A minibinder against the acetylase RimI

The target is the ribosomal protein S18 acetylase RimI from Clostridia, possibly a single domain of it. Its site spans helices, strands and loops, and mixes aromatic and aliphatic side chains with charged and polar ones.

Target sequence: MNIRIATNEDCRSLAILKRRVWETTYRGIYPDEKLDKYDIDLNENKFKDMIKQQSQKLIVVLNDSEIIGYMSYGKILRAFDEHTHDIGLLYLAKEYQGKGIGLDLFQFAKNELKNQGVTAFIVSCNKYNLSAQQFYKKMGGQIIKVDEDNEDKSIPQVKFQFIN

Starting binder, 86 residues: MTVEEAIALLERQYPRMSEAEQQEFLRLVRKYRETGDPKYLRGLISLAYDYVQNGGDISTRDLLRIYFALRFANDDDDDDPDEFAV

Predicted starting complex, target first:
Amino acid sequence: MNIRIATNEDCRSLAILKRRVWETTYRGIYPDEKLDKYDIDLNENKFKDMIKQQSQKLIVVLNDSEIIGYMSYGKILRAFDEHTHDIGLLYLAKEYQGKGIGLDLFQFAKNELKNQGVTAFIVSCNKYNLSAQQFYKKMGGQIIKVDEDNEDKSIPQVKFQFIN
Amino acid sequence: MTVEEAIALLERQYPRMSEAEQQEFLRLVRKYRETGDPKYLRGLISLAYDYVQNGGDISTRDLLRIYFALRFANDDDDDDPDEFAV
């Protein structure tokens, strides 16, 4: 498994990969209309914007020359208490899920943050995605916030703290 | 899944719910069907979440399906789904 920093030339492939992950992992969970409205051009531009923004790193995960996943980590726009860094996106193509690769990627990002002097960081995930919560608990995260359900349209989050 | 499918999934748990949970489930469903007000669907989401947290027999996949079915029943939202797939 090889890892490198994403470039603008990767962004179309990343948008296509994200669509595959939505289709293979989230079909039957999300409403079909939301999945069917996936906009490749919009998501390619979101990846380009992430690369242009220097606060976070976007890395690609390769099997040989094929991009099979991606991850983001780095400085967050608004600090949460004393935490200035997070691990954000973490997607693998379906056939690479459930094989311990997510653990390896998480440890890579954690070590990268440690080498930058980051002693604590957060991960936010959807409150109702109990599988994601179980993953971050297994990685040693401690819950420090659970959003209350409310009328606004934002997805309620759970914030996990990690100590380096 | 549809709103009615999500309600049916929760309804399968009804015999195992406490008396208070059963009363709240029925109230929320009736109020939603009478009014169409999405606040009652959010109430069902909260009921489902608490039920699972207390050992209720709803899988992690099904809780997420219930959430998205009931949360987005009357909304189109461009927010991405979960940022997690490992």

The binder's third and fourth helices lie against target Ile29, Tyr128 and Leu130. Its acidic C-terminal tail runs past target Lys34, Lys18 and Lys46, pairs with the strand carrying target Leu90, and ends beside target Phe135. All structures and binding outcomes here are predictions, with no experimental measurements behind them. Mutations are always in the binder, and each trial is compared with the parent sequence, the best design so far.

Trial 1. Leu63Ser moves predicted binding downward. Leu63, on the binder's fourth helix, rests against target Leu130, and the variant cannot be placed reliably on the target. Serine is presumably too small and polar to replace that hydrophobic contact.

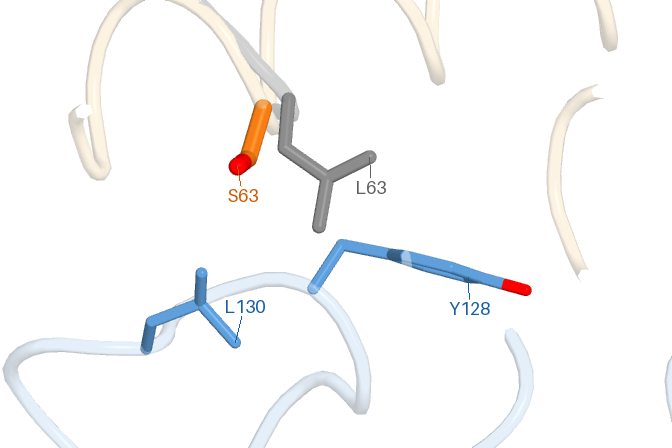
Leu63Ser beside target Tyr128 and Leu130, with the old side chain gray, the new one orange and target residues blue. Here and below, any dashes link polar atoms that lie close in one sampled model; the text follows the consensus of the predictions, so the two can differ.

Trial 2. Tyr67Leu is predicted to make a worse binder. One turn further along that helix, the tyrosine lies against target Tyr128 and Pro156. No dependable pose emerges for the variant, but leucine plausibly lacks the broad, flat face that suits those two rings.

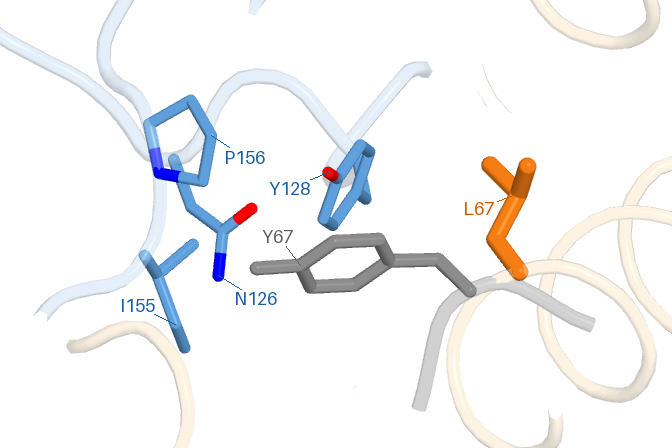
Tyr67Leu with target Tyr128, Ile155 and Pro156.

Trial 3. With Phe84Met, the complex is expected to be about as tight as the parent's. Methionine keeps this tail position's packing against target Ala132, Phe135 and Tyr136, although a backbone hydrogen bond to target Tyr26 goes. A flexible hydrophobic chain can apparently stand in for the ring. The mutation is not carried forward.

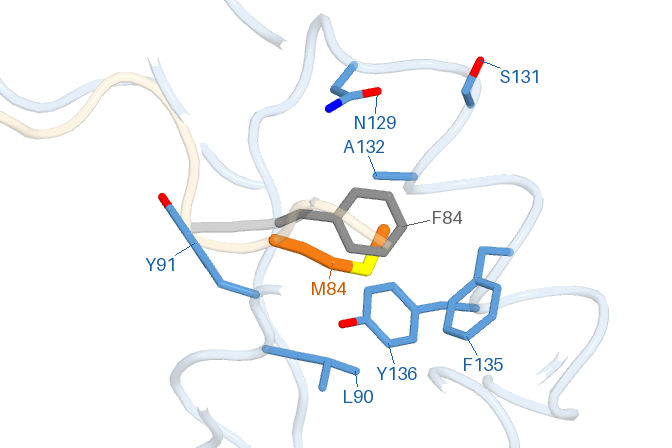
Phe84Met among target Ala132, Phe135 and Tyr136.

Trial 4. The variant with Leu64Gln, Asp80Tyr, Pro81Ile and Ala85Ser is predicted to bind less strongly. In the parent, binder Leu64 touches target Ile29 and Tyr128, binder Asp80 forms salt bridges with target Lys18 and Lys46, and binder Pro81 sits against target Trp22 and Tyr30. Losing hydrophobic surface, charge or tail rigidity could each matter, and the variant's placement is too uncertain to say more.

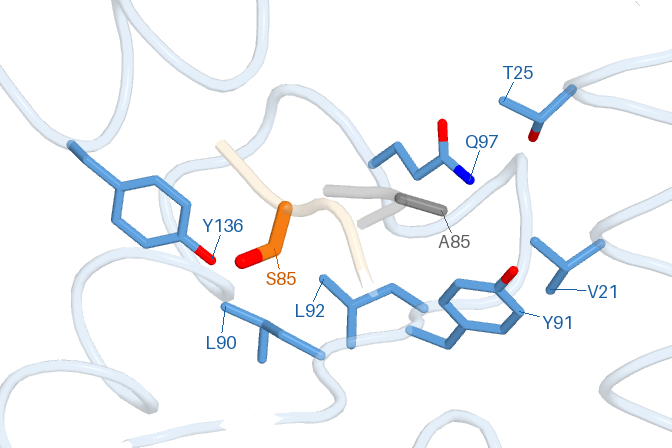
Ala85Ser near target Leu90, Tyr91 and Leu92, with the variant laid onto the parent's pose.

Trial 5. Between the parent sequence and Ala85Leu, neither is predicted to be the better binder. The alanine packs against target Tyr91 and makes backbone hydrogen bonds with target Leu90 and Leu92, whereas the leucine holds no persistent contact. The contacts do not explain why this costs so little. The parent stays.

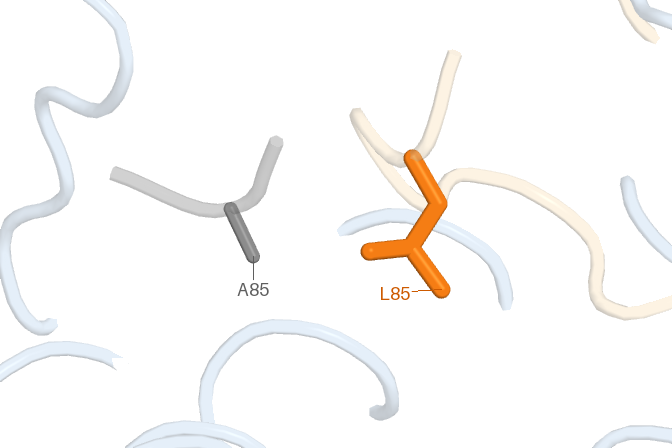
Ala85Leu with the old binder laid onto the new pose, and no target residue close enough to draw.

Trial 6. For Ser46Tyr, Asp77Glu, Phe84Trp and Ala85Gly together, the computed result is a loss of binding. Binder Ser46, on the third helix, originally hydrogen-bonds to target Asp149, and the backbone of binder Asp77 to target Lys34. The variant has no trustworthy pose. The larger rings may crowd their sites, or glycine may loosen the tail's strand pairing, but the effects cannot be separated.

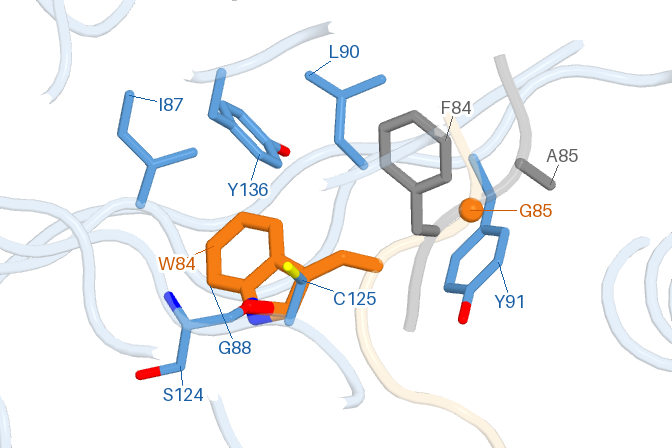
Phe84Trp and Ala85Gly with target Leu90, Tyr91 and Tyr136.

Trial 7. Gln53Lys, Arg65Lys, Asp77Glu and Asp80Thr shift predicted binding downward. Binder Gln53 only grazes target Leu130, but binder Arg65 hydrogen-bonds to the backbone of target Gly28 and leans on target Ile29. Lysine may not reproduce that bond, and threonine cannot keep the salt bridges of binder Asp80. Both explanations are inferences, since the variant does not dock convincingly.

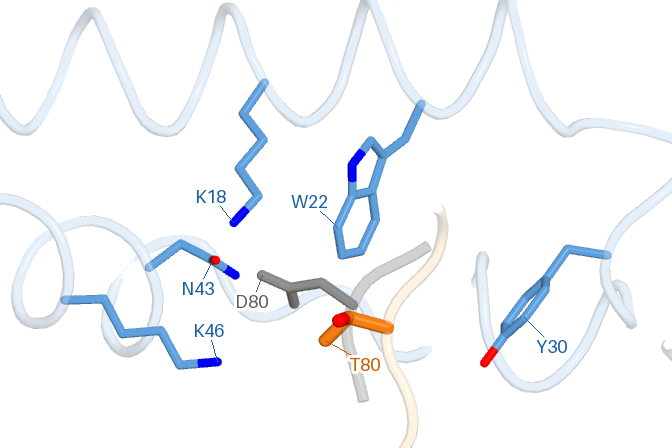
Asp80Thr with target Lys18, Trp22 and Lys46.

Trial 8. Thr60Asn, Arg71His, Asp79Leu and Phe84Ile are predicted to make a better binder. On the fourth helix, binder Asn60 keeps threonine's contacts with target Leu130 and Ser131, while binder His71 holds target Lys153 but loses the bond to target Asp152. Binder Leu79 trades a backbone hydrogen bond to target Lys34 for packing against target Ile155. Binder Ile84 stays against target Phe135 and Tyr136, and binder Phe72 now reaches target Pro31 and Lys34. The added hydrophobic packing may help, though no single mutation can take the credit. All four enter the parent sequence.

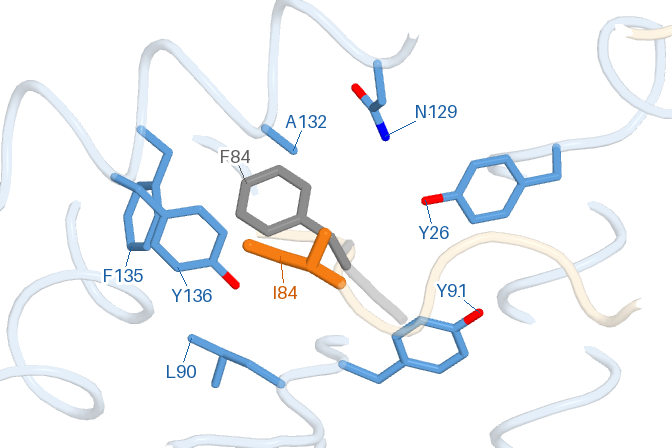
Phe84Ile with target Tyr26, Phe135 and Tyr136.

Trial 9. The complex bearing Leu64Phe, Arg65Leu, Ala85Glu and Val86Met is expected to be far looser than the new parent's. Binder Leu64 and Arg65 both cover target Ile29, and binder Val86 nestles against target Leu90, Gly102 and Phe135. No reliable pose is found. Larger side chains may fit these spots poorly, and leucine lacks arginine's hydrogen-bonding group.

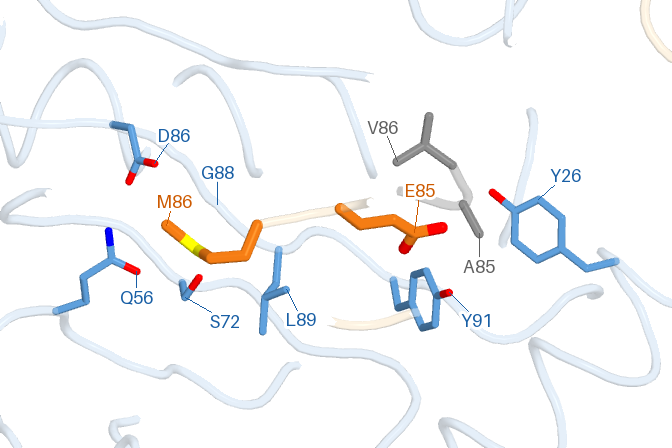
Ala85Glu and Val86Met near target Tyr26, Leu89 and Tyr91, with the variant laid onto the parent's pose.

Trial 10. The variant with Gln53Met, Tyr67Leu, Asp82Asn and Val86Ile is predicted to bind far less strongly. Tyr67Leu, already unfavorable alone, again removes the ring lying against target Tyr128. Binder Asp82, which hydrogen-bonds to target Asn126 and Asn129, loses its charge, and the terminal residue grows beside target Phe135. Their shares of the loss are unknown, as is the variant's placement.

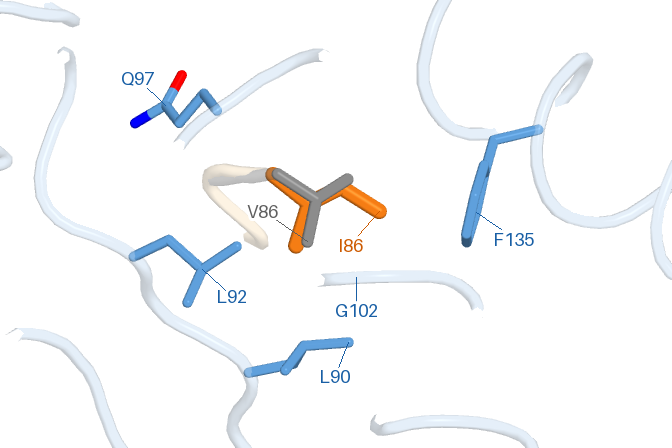
Val86Ile with target Leu90, Gly102 and Phe135.

Trial 11. Of the parent sequence and Asp80Glu, the better predicted binder is the variant, by a wide margin. Glutamate keeps the same salt bridges to target Lys18 and Lys46 and the same packing against target Trp22. Elsewhere, binder Asp76 gains a salt bridge to target Lys34, binder Asp82 touches target Cys125, and binder Asn60 bonds to target Gln134, while binder Tyr67 leaves target Ile155 and binder Ile84 loses its bond to target Tyr26. The extra methylene may let the carboxylate reach the lysines while the tail settles more comfortably, though the contacts alone hardly explain so large a gain. This becomes the parent sequence.

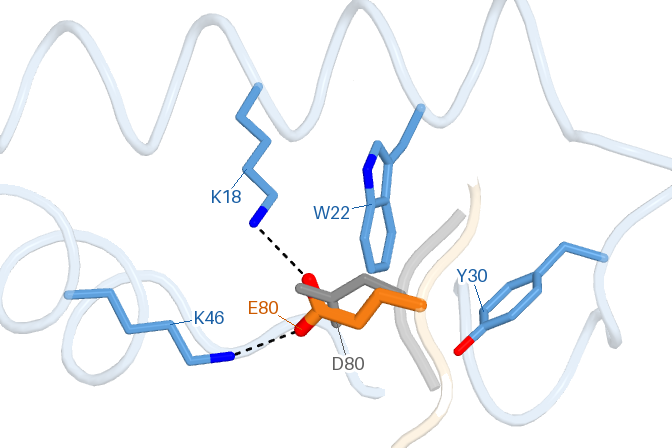
Asp80Glu with target Lys18, Trp22 and Lys46.

Trial 12. For Val52Ala, Leu79Asp, Ile84Phe and Ala85Val, the computed result is a large loss. Binder position 52 only brushes target Leu130 either way. Binder Asp79 stays on target Ile155 but loses the backbone bond to target Tyr30, and binder Asp76 loses its salt bridge. Binder Phe84 shifts from target Phe135 toward target Ile87, Phe106 and Val123, while binder Val85 adds packing against target Val21 and Thr25. These new contacts may come at the price of a strained tail.

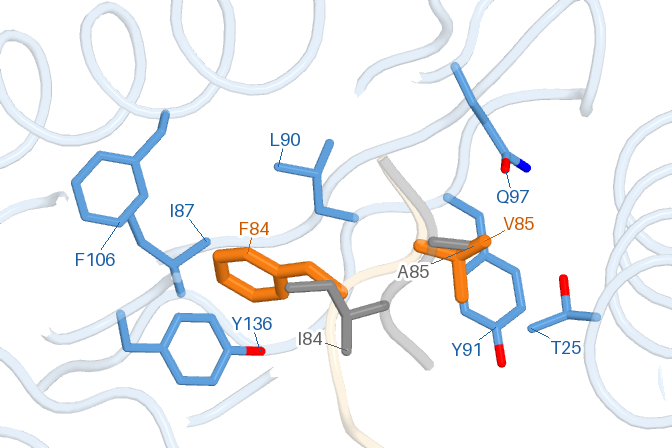
Ile84Phe and Ala85Val with target Thr25, Ile87, Phe106 and Tyr136.

Trial 13. Arg42Tyr, Ser46Arg, Leu63Lys and Pro81Tyr send predicted binding sharply downward. Binder Arg42 is peripheral, and binder Ser46 bonds to target Asp149. The likelier problems are a charge where binder Leu63 meets target Tyr128 and Leu130, and a large ring where binder Pro81 fits among target Trp22, Tyr26 and Tyr30. There is no credible pose to check this against.

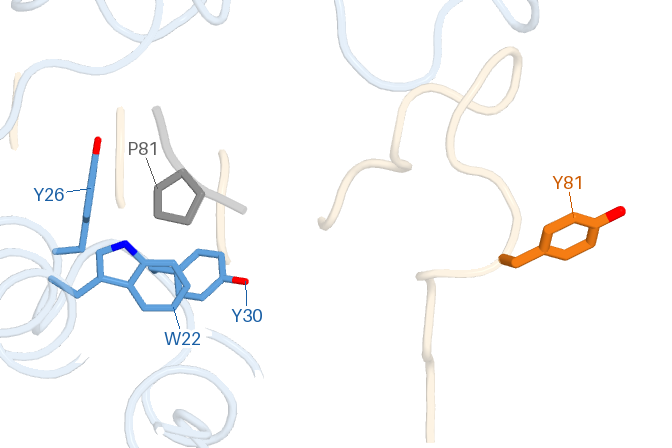
Pro81Tyr among target Trp22, Tyr26 and Tyr30, with the variant laid onto the parent's pose.

Trial 14. Tyr67Lys, Leu79Glu, Glu83Asp and Ala85Val are predicted to make a far worse binder. In the parent, binder Glu83 forms a salt bridge with target Lys18 and a hydrogen bond with target Tyr70, which the shorter aspartate may not reach. Charges also replace the side chains packed against target Tyr128 and Ile155. The variant's own contacts remain unresolved.

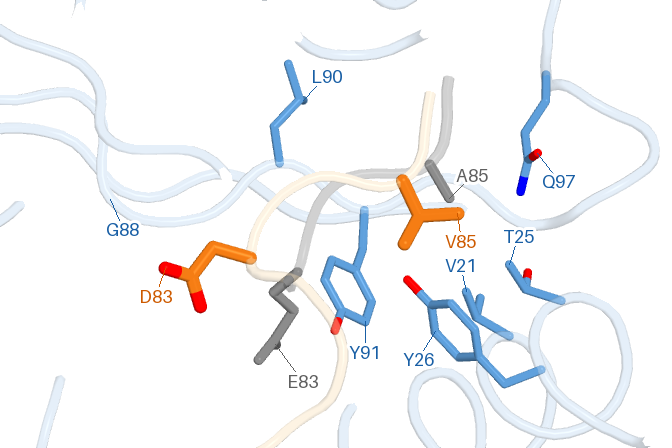
Glu83Asp and Ala85Val with target Tyr26, Leu90 and Tyr91.

Trial 15. With Ile66Leu, Leu79Glu, Ile84Thr and Ala85Val, the complex is expected to be much looser. Binder position 66 makes no lasting contact either way, while binder Glu79 and Val85 keep the old contacts and add others. Binder Thr84 hydrogen-bonds to target Tyr136 but gives up target Phe135, and binder Asp76 again loses its salt bridge. Burying polar groups at binder positions 79 and 84 may cost more than their new hydrogen bonds return.

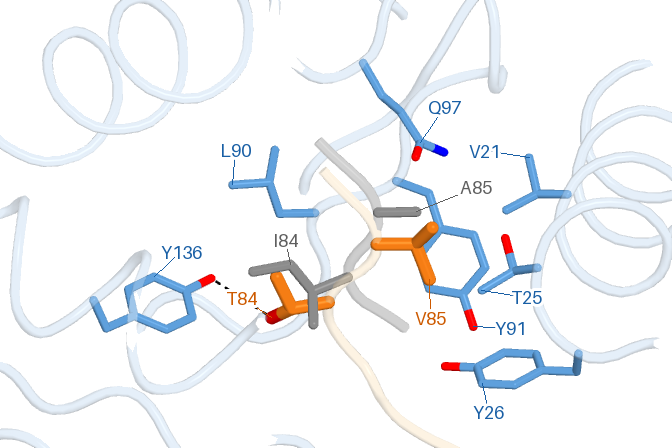
Ala85Val and Ile84Thr with target Val21, Thr25, Tyr91 and Tyr136.

Trial 16. The variant with Val52Met, Asn60Trp, Leu63Val and Asp82Ile is predicted to bind much more weakly. Binder Asn60 hydrogen-bonds to target Ser131 and Gln134, and binder Asp82 to target Asn126 and Asn129. Hydrophobic replacements probably break these networks, and valine shortens the reach toward target Leu130, although the variant cannot be positioned with any certainty.

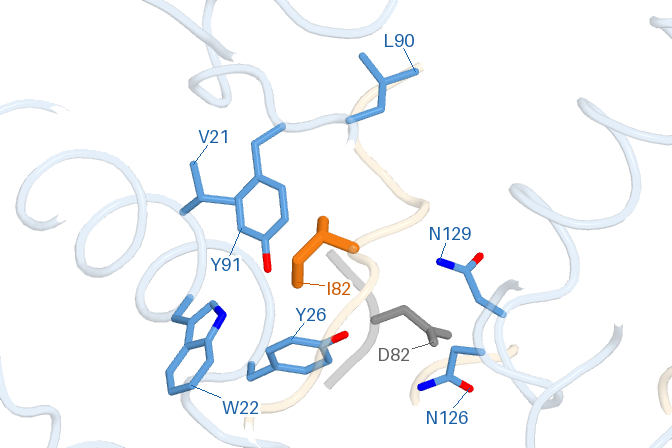
Asp82Ile with target Tyr26, Tyr91, Asn126 and Asn129.

Trial 17. Between the current parent sequence and Leu63Ser, the prediction strongly favors the parent. This time the variant has a readable pose, in which serine still touches target Leu130 but swaps packing against target Tyr128 for a hydrogen bond to its backbone. Binder Asn60 also lets go of target Gln134. The new polar bond apparently cannot repay the lost hydrophobic burial.

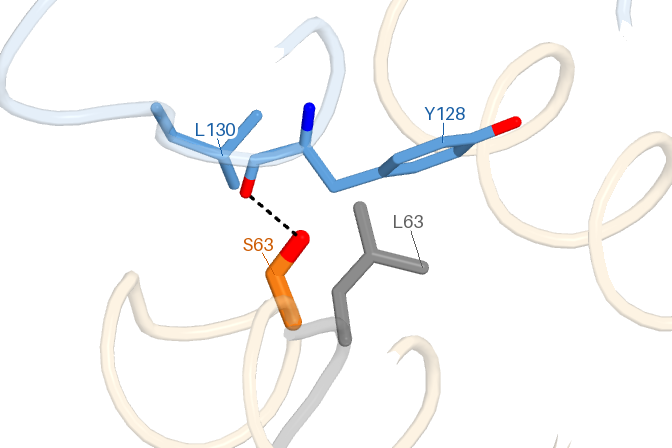
Leu63Ser with target Tyr128 and Leu130.

The best design is the one from trial 11, which carries Thr60Asn, Arg71His, Asp79Leu, Asp80Glu and Phe84Ile and is predicted to bind far better than the start.

Final sequence: MTVEEAIALLERQYPRMSEAEQQEFLRLVRKYRETGDPKYLRGLISLAYDYVQNGGDISNRDLLRIYFALHFANDDDDLEPDEIAV

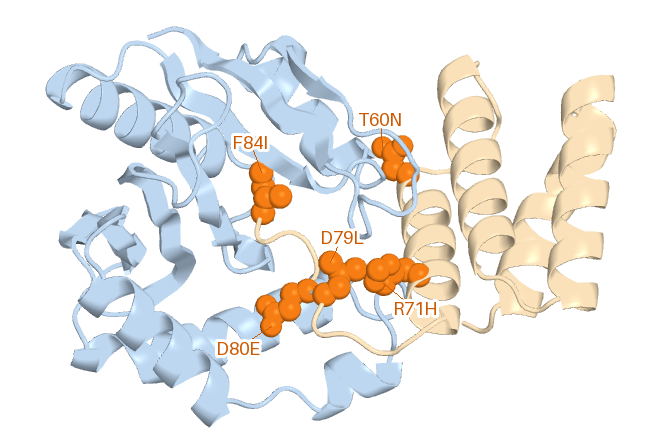
The final complex, with the target pale blue, the binder pale orange and side chains that differ from the start as orange spheres.

Against this target, the predictions favor a hydrophobic helical face joined to an acidic tail with a nonpolar tip. On the binder's helix, they favor leucine at 63 and tyrosine at 67 against the patch formed by target Tyr128 and Leu130, both supported by single mutations. In the tail, the clearest preference is glutamate over aspartate at 80, facing target Lys18 and Lys46.

Other preferences rest mostly on grouped mutations and are less certain. They favor keeping binder Leu64 and Arg65 over target Ile29, compact Pro81 against the target's aromatic rings, and the binder's polar Asn60, Asp82 and Glu83 for hydrogen bonding. The best design has leucine at 79, isoleucine at 84 and valine at 86. Methionine matches phenylalanine at 84, and leucine matches alanine at 85, in the starting binder, but every combination containing valine at 85 fares much worse. The predictions argue against making the hydrophobic anchors polar, removing the acids at 80 and 82, or assuming that added contacts mean tighter binding.